# A nanobody against a Lachnospiraceae GNAT family acetyltransferase

The most distinctive residue of this site was a loop glutamate, the last of three in a row, around which the starting nanobody gathered aromatic and basic side chains. It belonged to a GNAT family acetyltransferase from Lachnospiraceae, possibly just one domain of the protein. Every structure and binding effect described here was a computational prediction, not a measurement.

Target sequence: MITDHNLPLNYIKKENLTGSYQGMRFMFTKEEEGLLVYIWPEPYCFEKTEDAKKTAKLFDFSEEGKLAAIDWMNEQYQARKSEWQSAVDY

Starting nanobody, numbered sequentially along the chain: QVQLQESGGGLVQAGGSLRLSCAASGTTEPPFWSGWYRQAPGKEREFVATIILNGSPKYADSVKGRFTISRDNAKNTVYLQMNSLKPEDTAVYYCAVRPSPTSKTRYWGQGTQVTVSS

Computed backbone of the complex, before any changes:
């Protein structure tokens, strides 16, 4: 389960923050419109992954928005679990 | 090169509705990011609504529950349905797109005036 630990908004305000959780990669970005979060399956980095494999959602740039983003990421992980687990078979 | 054309603006009484359209030409693929922004006289341009390819829409707090963004990929057109309009919604409305997730470049329309009378 992805948690709020080590996901500081003060860092995201200045730099993209990337990570992974059991076959699911993610990136937090600050946009004019809020907190934009991408998820995609391993094994490639954001730039090398086909756009069709990327899912994104925009949240408020606030602690509440970050918590909502984490909830959404965990929901996506469980709902699409075979996608994240099978990414390493290729 | 993407070109954007807004339409549907005009004068409406408070409580009324308008539907804005943003037609894209110069491309056949739907953009990753489409959005509506507005600028009232003497104010900075502000975000109104976005819709992301393979994602869900997001709205500014001031328009939630009143405005709805949608997209027709066959027509390469983005819409903004504006209900329960208020005088403070008066502004020039712009559409913008980002073609891909890796591009920071945005293409902007010329804008359409929305005026809400009390």

That glutamate was the target's Glu33, next to Glu31 and Glu32. Nearby strands presented Leu36, Tyr38, Ala56 and Leu58, while Phe46 and Asp51 lay in helices. Each candidate was built on the best design so far and compared with it.

## The strand face and the acidic patch

The binder's Ile52→Leu in CDR2, with Ser103→Asn in CDR3, gave a far better predicted binder. Ile52 had only grazed the target's Leu36, Ala56 and Leu58, whereas leucine settled against Ala56 and Lys57, and the binder's Asn54 gained a hydrogen bond to the Ala56 backbone. Position 103 made no lasting contact either way. A closer fit of CDR2 along the strand was the likely explanation, and both substitutions were carried forward.

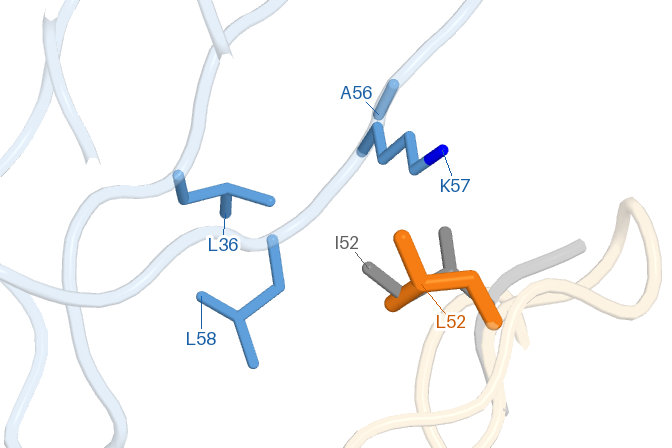
Ile52→Leu beside the target's Leu36, Ala56, Lys57 and Leu58, with the old side chain gray, the new one orange and target residues blue. Dashes in these pictures mark polar contacts in a single prediction; the text goes by what most predictions agree on, which may be fewer bonds.

With Arg98→Lys and Thr102→Asn in CDR3, predicted recognition of the target was far poorer. Lysine kept the salt bridge to the target's Glu31 but lacked arginine's hydrogen bond to Tyr38. Asn102 traded packing on Phe46 for hydrogen bonds to Lys54 and the Glu47 backbone. Arginine's broad guanidinium group can serve two partners at once, which may have mattered.

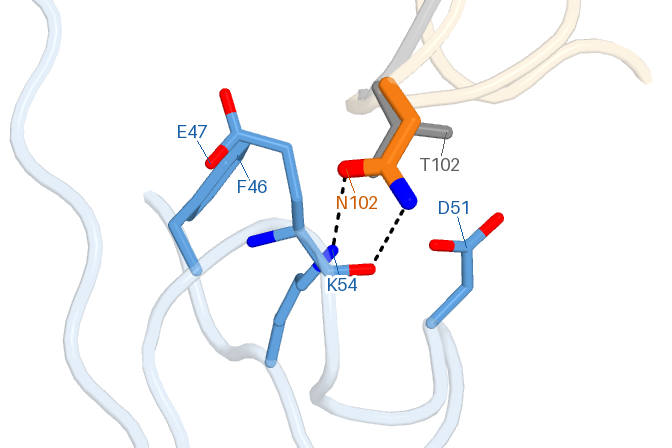
Thr102→Asn near the target's Phe46, Glu47, Asp51 and Lys54.

Modelled affinity was compromised by Leu52→Tyr with Ser56→Asp, both in CDR2. Tyrosine lay across the target's Leu36, Ala56 and Leu58, and aspartate formed a salt bridge with Lys57, which serine had hardly reached. However, the binder's Phe32 left Leu36, and its Trp33 left Glu33 and Leu58. The larger ring may have crowded its CDR1 neighbors.

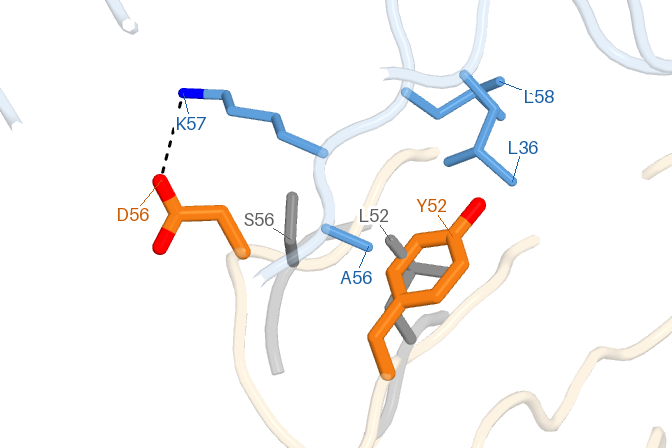
Leu52→Tyr and Ser56→Asp with the target's Leu36, Ala56, Lys57 and Leu58.

For Lys104→Leu with Arg106→His in CDR3, the computed verdict was a large loss. In this model neither lysine nor leucine at 104 held a steady contact. Arg106, though, had bridged the target's Glu31 and Glu33, and the shorter, mostly neutral histidine engaged neither. The binder's Arg98 also lost its bond to Tyr38. Withdrawing positive charge from so acidic a patch was probably costly.

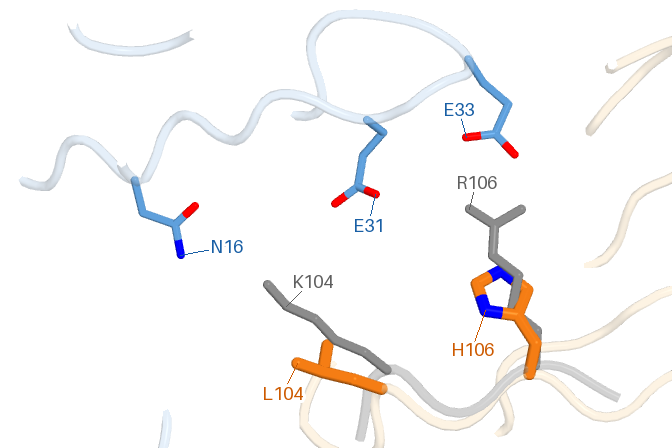
Arg106→His and Lys104→Leu near the target's Asn16, Glu31 and Glu33.

Trp33→Met in CDR1, with Pro57→Thr in CDR2, seemed to enhance predicted affinity. Tryptophan had covered the target's Glu31, Glu33, Leu36 and Leu58; methionine touched only Leu36. Position 57 stayed clear of the target. Elsewhere the binder's Tyr37 reached Glu32, Thr50 met Leu58, and Thr102 exchanged Phe46 packing for a hydrogen bond to Asp51. A slimmer, flexible side chain perhaps let its neighbors settle, though the contacts gave no firm answer. Both substitutions were kept.

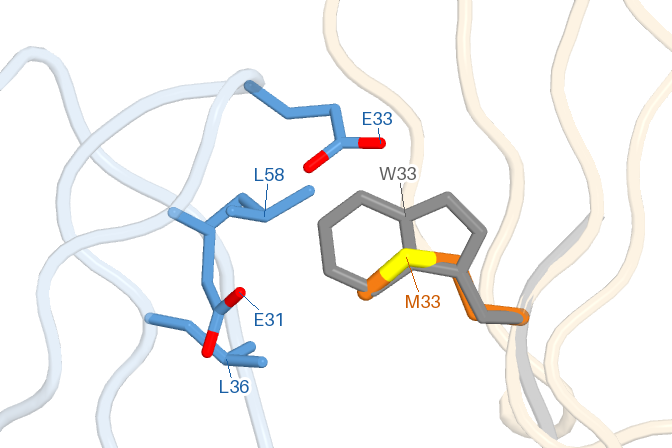
Trp33→Met among the target's Glu31, Glu33, Leu36 and Leu58.

Lys58→Asn in CDR2, with Lys104→His in CDR3, had little effect on predicted binding. Asparagine preserved the hydrogen bond to the target's Glu33 backbone and the packing on Leu58, but gave up Phe59 and the Asp60 salt bridge. Lys104 had paired with Glu31 in this design, and histidine merely brushed it. Both ion pairs appeared dispensable here, but the best design so far stood.

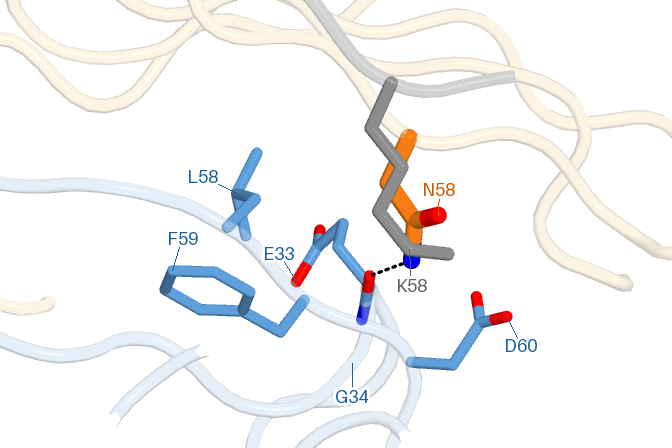
Lys58→Asn beside the target's Glu33, Gly34, Leu58, Phe59 and Asp60.

## Around the target's Tyr38

The variant carrying Phe32→Gly in CDR1 and Pro101→Leu in CDR3 was predicted to be a much worse binder. Phenylalanine had rested on the target's Leu36, Tyr38 and Ala56, and glycine left that hydrophobic surface uncovered. Leu101 retained proline's contacts with Tyr38, Asp51 and Lys54 and added a backbone hydrogen bond to Asp51. The missing ring was the more obvious suspect, although removing proline could also have loosened CDR3.

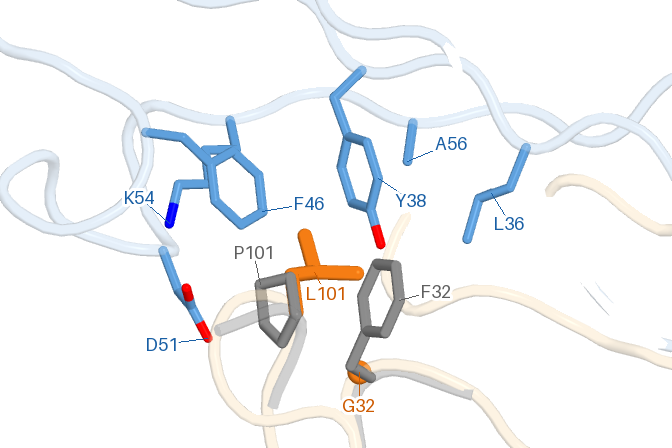
Pro101→Leu and Phe32→Gly with the target's Leu36, Tyr38, Phe46, Asp51, Lys54 and Ala56.

In the CDR2 variant Asn54→Met with Ser56→Trp, modelled recognition was much poorer. Methionine replaced the hydrogen bond to the target's Ala56 backbone with packing on Leu36, Tyr38 and Ala56, while tryptophan leaned on Leu58. The nanobody shifted, its Phe32 losing Ala56 and its Tyr37 hydrogen bond moving from Glu33 to Glu32. The added bulk apparently displaced a better arrangement.

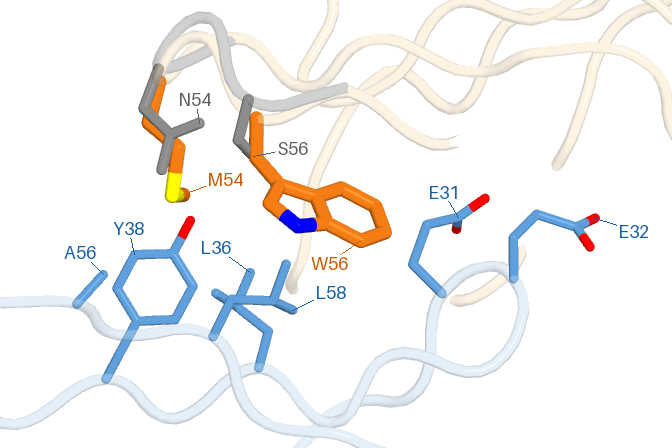
Asn54→Met and Ser56→Trp near the target's Glu31, Glu32, Leu36, Tyr38, Ala56 and Leu58, with the old binder laid onto the new pose.

Computed affinity was severely compromised by Thr102→Phe with Arg106→Asn in CDR3. Threonine had hydrogen-bonded to the target's Asp51 and Lys54. Phenylalanine instead spread over those residues, Tyr38, Thr55 and Ala56, while the binder's Phe32 lost Tyr38 and Ala56. Asn106 abandoned the salt bridges to Glu31 and Glu33. Competition between the rings, the lost charge, or both could have been responsible.

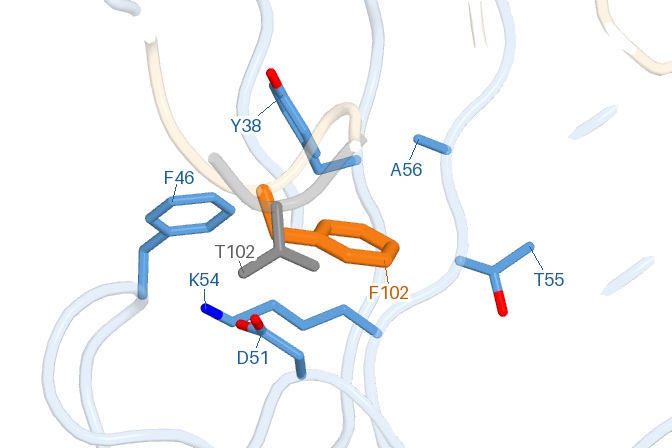
Thr102→Phe against the target's Tyr38, Phe46, Asp51, Lys54, Thr55 and Ala56, with the old binder laid onto the new pose.

## The glutamate run and the rim

For Ser100→Gln with Arg106→Lys in CDR3, the predicted verdict was a gain. Glutamine, like serine, only skimmed the target's Asp51. Lysine kept the positive charge but paired with Glu32 and Glu33 instead of Glu31 and Glu33. The binder's Met33 moved from Leu36 to Glu33, and Thr102 returned to Phe46. With the binder's Arg98 and Lys104 already serving Glu31, charge may have been better distributed. This became the best design so far.

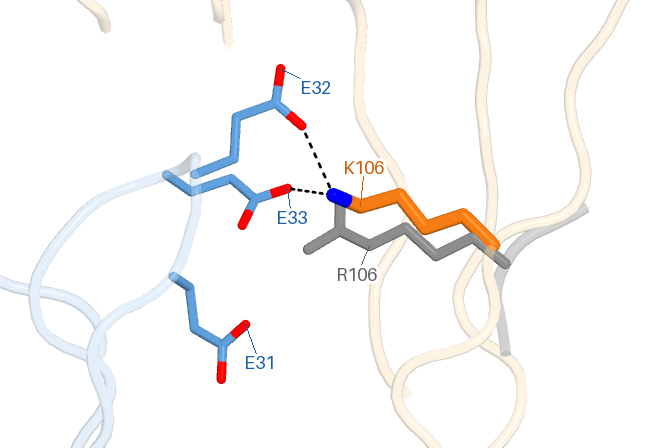
Arg106→Lys facing the target's Glu31, Glu32 and Glu33.

Thr28→Ser with Glu29→Gly in CDR1 seemed to leave computed affinity intact. Neither position engaged the target before or after, consistent with this stretch lying outside the interface. The pair was not adopted.

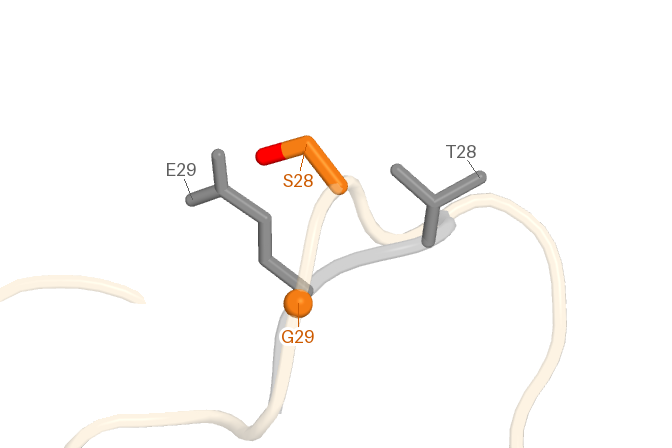
Thr28→Ser and Glu29→Gly, with no target residue close enough to be drawn.

Thr28→Ser with Lys58→Asn in CDR2 made no appreciable difference to predicted binding. Position 28 remained out of contact. Asn58 again kept the target's Glu33 backbone and Leu58 while releasing Phe59 and Asp60, reinforcing the impression that this salt bridge contributed little. The design stayed as it was.

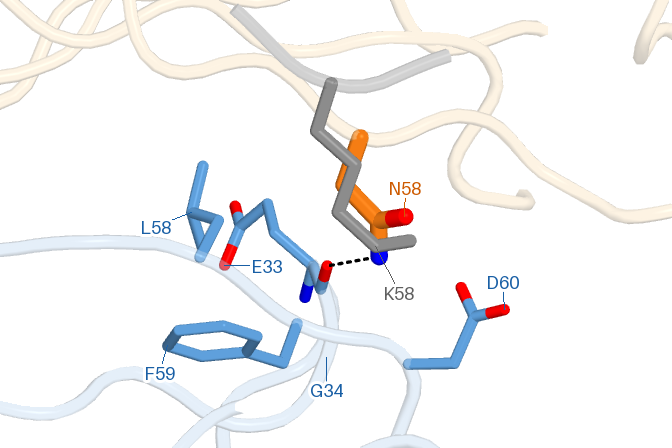
Lys58→Asn with the target's Glu33, Gly34, Leu58, Phe59 and Asp60.

The CDR3 variant Pro99→Leu with Lys104→Arg was modelled as about as good a binder as the best design so far. Position 99 had no stable partner in either form. Arginine reproduced lysine's packing and salt bridge on the target's Glu31 and added a hydrogen bond to Asn16, with no evident benefit. Neither substitution was retained.

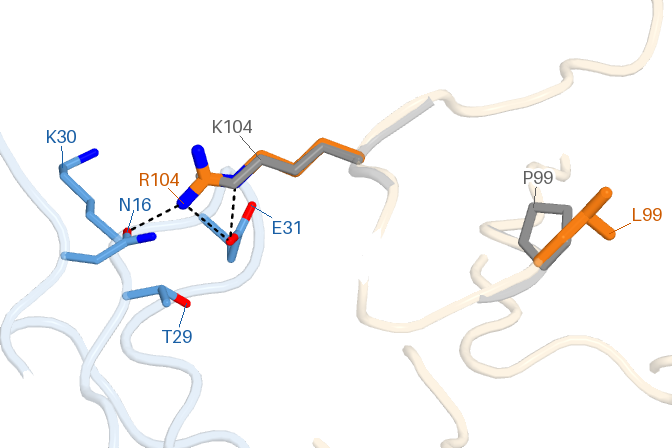
Lys104→Arg and Pro99→Leu near the target's Asn16, Thr29, Lys30 and Glu31.

## CDR2 along the strand

With Thr50→Phe in CDR2 and Lys104→His in CDR3, predicted recognition was far poorer. Threonine had touched only the target's Leu58; phenylalanine also pressed on Glu31 and Glu32, and the binder's Met33 and Tyr37 came away from Glu33. His104 lost Glu31. Since that histidine had been tolerated in an earlier candidate, suspicion fell on the bulky ring beside the glutamates.

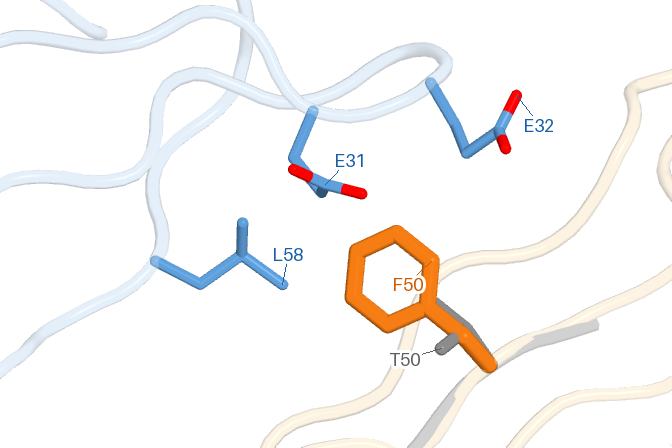
Thr50→Phe against the target's Glu31, Glu32 and Leu58, with the old binder laid onto the new pose.

Predicted affinity was heavily compromised by Leu52→Asp in CDR2 with Lys104→His. No reliable complex emerged, so new contacts could not be read. Leucine had packed on the target's Ala56 and Lys57, and lysine had paired with Glu31. Placing a carboxylate on a largely nonpolar surface was a plausible cause.

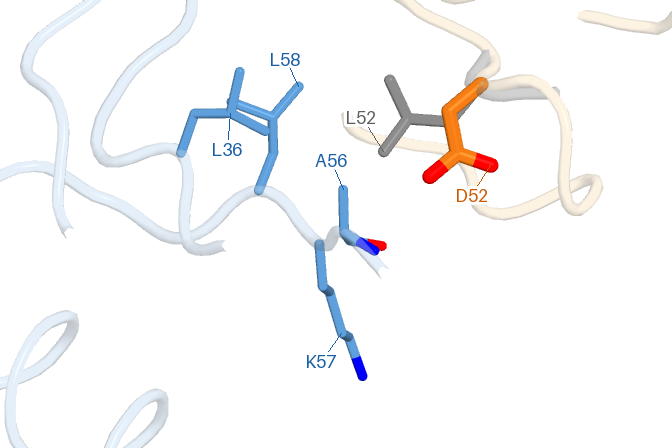
Leu52→Asp near the target's Leu36, Ala56, Lys57 and Leu58, with the variant laid onto the earlier design's pose.

For Leu52→Tyr with Lys58→Arg in CDR2, the computed verdict was a large loss. The placement was too uncertain to show what became of leucine's packing or lysine's bond to the target's Glu33 backbone. Tyr52 had now appeared in two weaker candidates, suggesting it was too large, though arginine could not be cleared.

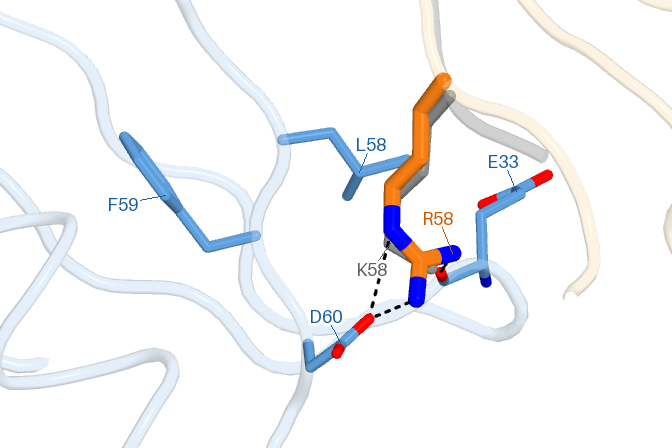
Lys58→Arg beside the target's Glu33, Leu58, Phe59 and Asp60.

## The CDR3 tip and the target's Asp51

Asn54→Val in CDR2 with Pro101→Arg in CDR3 seemed to diminish predicted affinity sharply. Valine could not make asparagine's hydrogen bond to the target's Ala56 backbone, and the binder's Leu52 also slipped off Ala56. Where proline had simply packed on Tyr38 and Asp51, arginine formed a salt bridge with Asp51 and hydrogen bonds to Tyr38, Asp51 and Lys54. These evidently did not offset the loss of the strand anchor, proline's rigidity, or both.

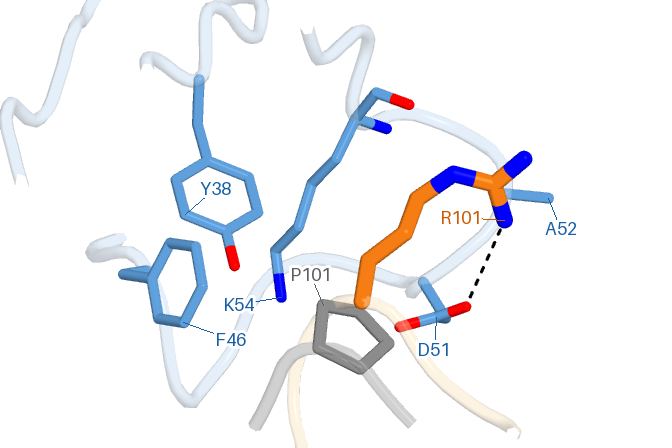
Pro101→Arg with the target's Tyr38, Phe46, Asp51, Ala52 and Lys54.

Arg98→Met with Pro101→Phe in CDR3 greatly weakened predicted binding. Methionine lay against the target's Glu31 but supplied neither the salt bridge nor the hydrogen bond to Tyr38. Phe101 scarcely reached Tyr38 and lost Asp51. The nanobody changed position, and its Phe32 also left Tyr38, suggesting that the original pair had helped hold it in register.

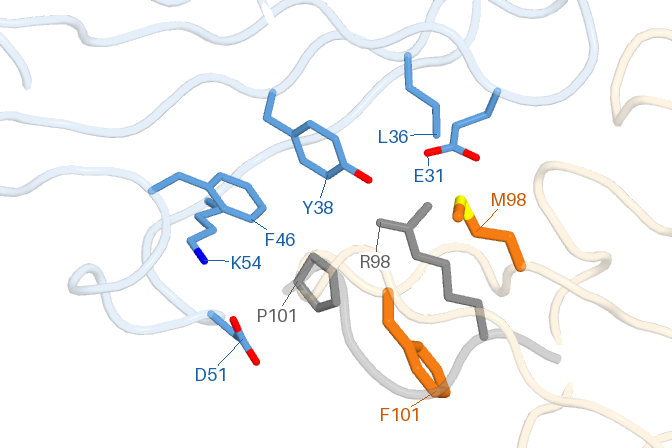
Arg98→Met and Pro101→Phe near the target's Glu31, Leu36, Tyr38, Phe46, Asp51 and Lys54.

## What this target wants from a binder

The best design overall carried Trp33→Met, Ile52→Leu, Pro57→Thr, Ser100→Gln, Ser103→Asn and Arg106→Lys. It was predicted to bind far better than the start, with a confidently modelled interface.

Final sequence: QVQLQESGGGLVQAGGSLRLSCAASGTTEPPFMSGWYRQAPGKEREFVATILLNGSTKYADSVKGRFTISRDNAKNTVYLQMNSLKPEDTAVYYCAVRPQPTNKTKYWGQGTQVTVSS

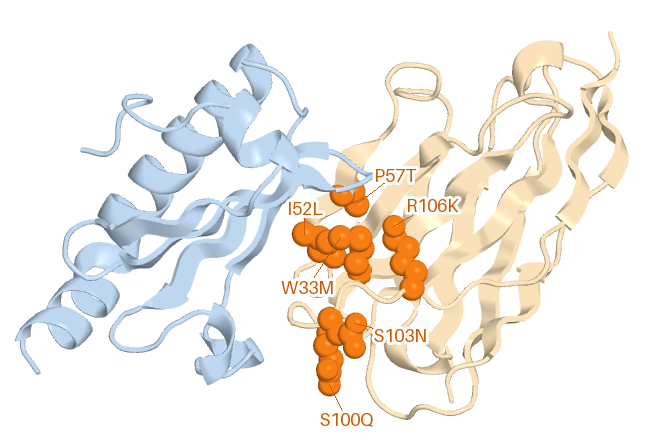
The whole final complex, with the target pale blue, the binder pale orange and side chains that differ from the start as orange spheres.

Substitutions always came in pairs, so individual preferences remained inferences. The predictions favored positive charge facing the target's glutamates: the binder's Arg98 linking Glu31 with Tyr38, and Lys106 spanning Glu32 and Glu33, supported by framework Arg45 and Tyr37. On the strand face they favored the binder's aromatic Phe32, flexible Met33, aliphatic Leu52 and an Asn54 able to hydrogen-bond to the target's backbone. Compact side chains suited the binder's Thr50, Pro101 and Thr102, while its positions 28, 29, 58, 99 and 104 tolerated some change.

The predictions argued against neutralizing binder positions 98 or 106, stripping the ring from 32, putting an acid at 52, or adding bulky rings at 50, 52, 56, 101 or 102. Extra contacts were of little use when they came at the expense of those already seating the nanobody on the strands and the glutamate run.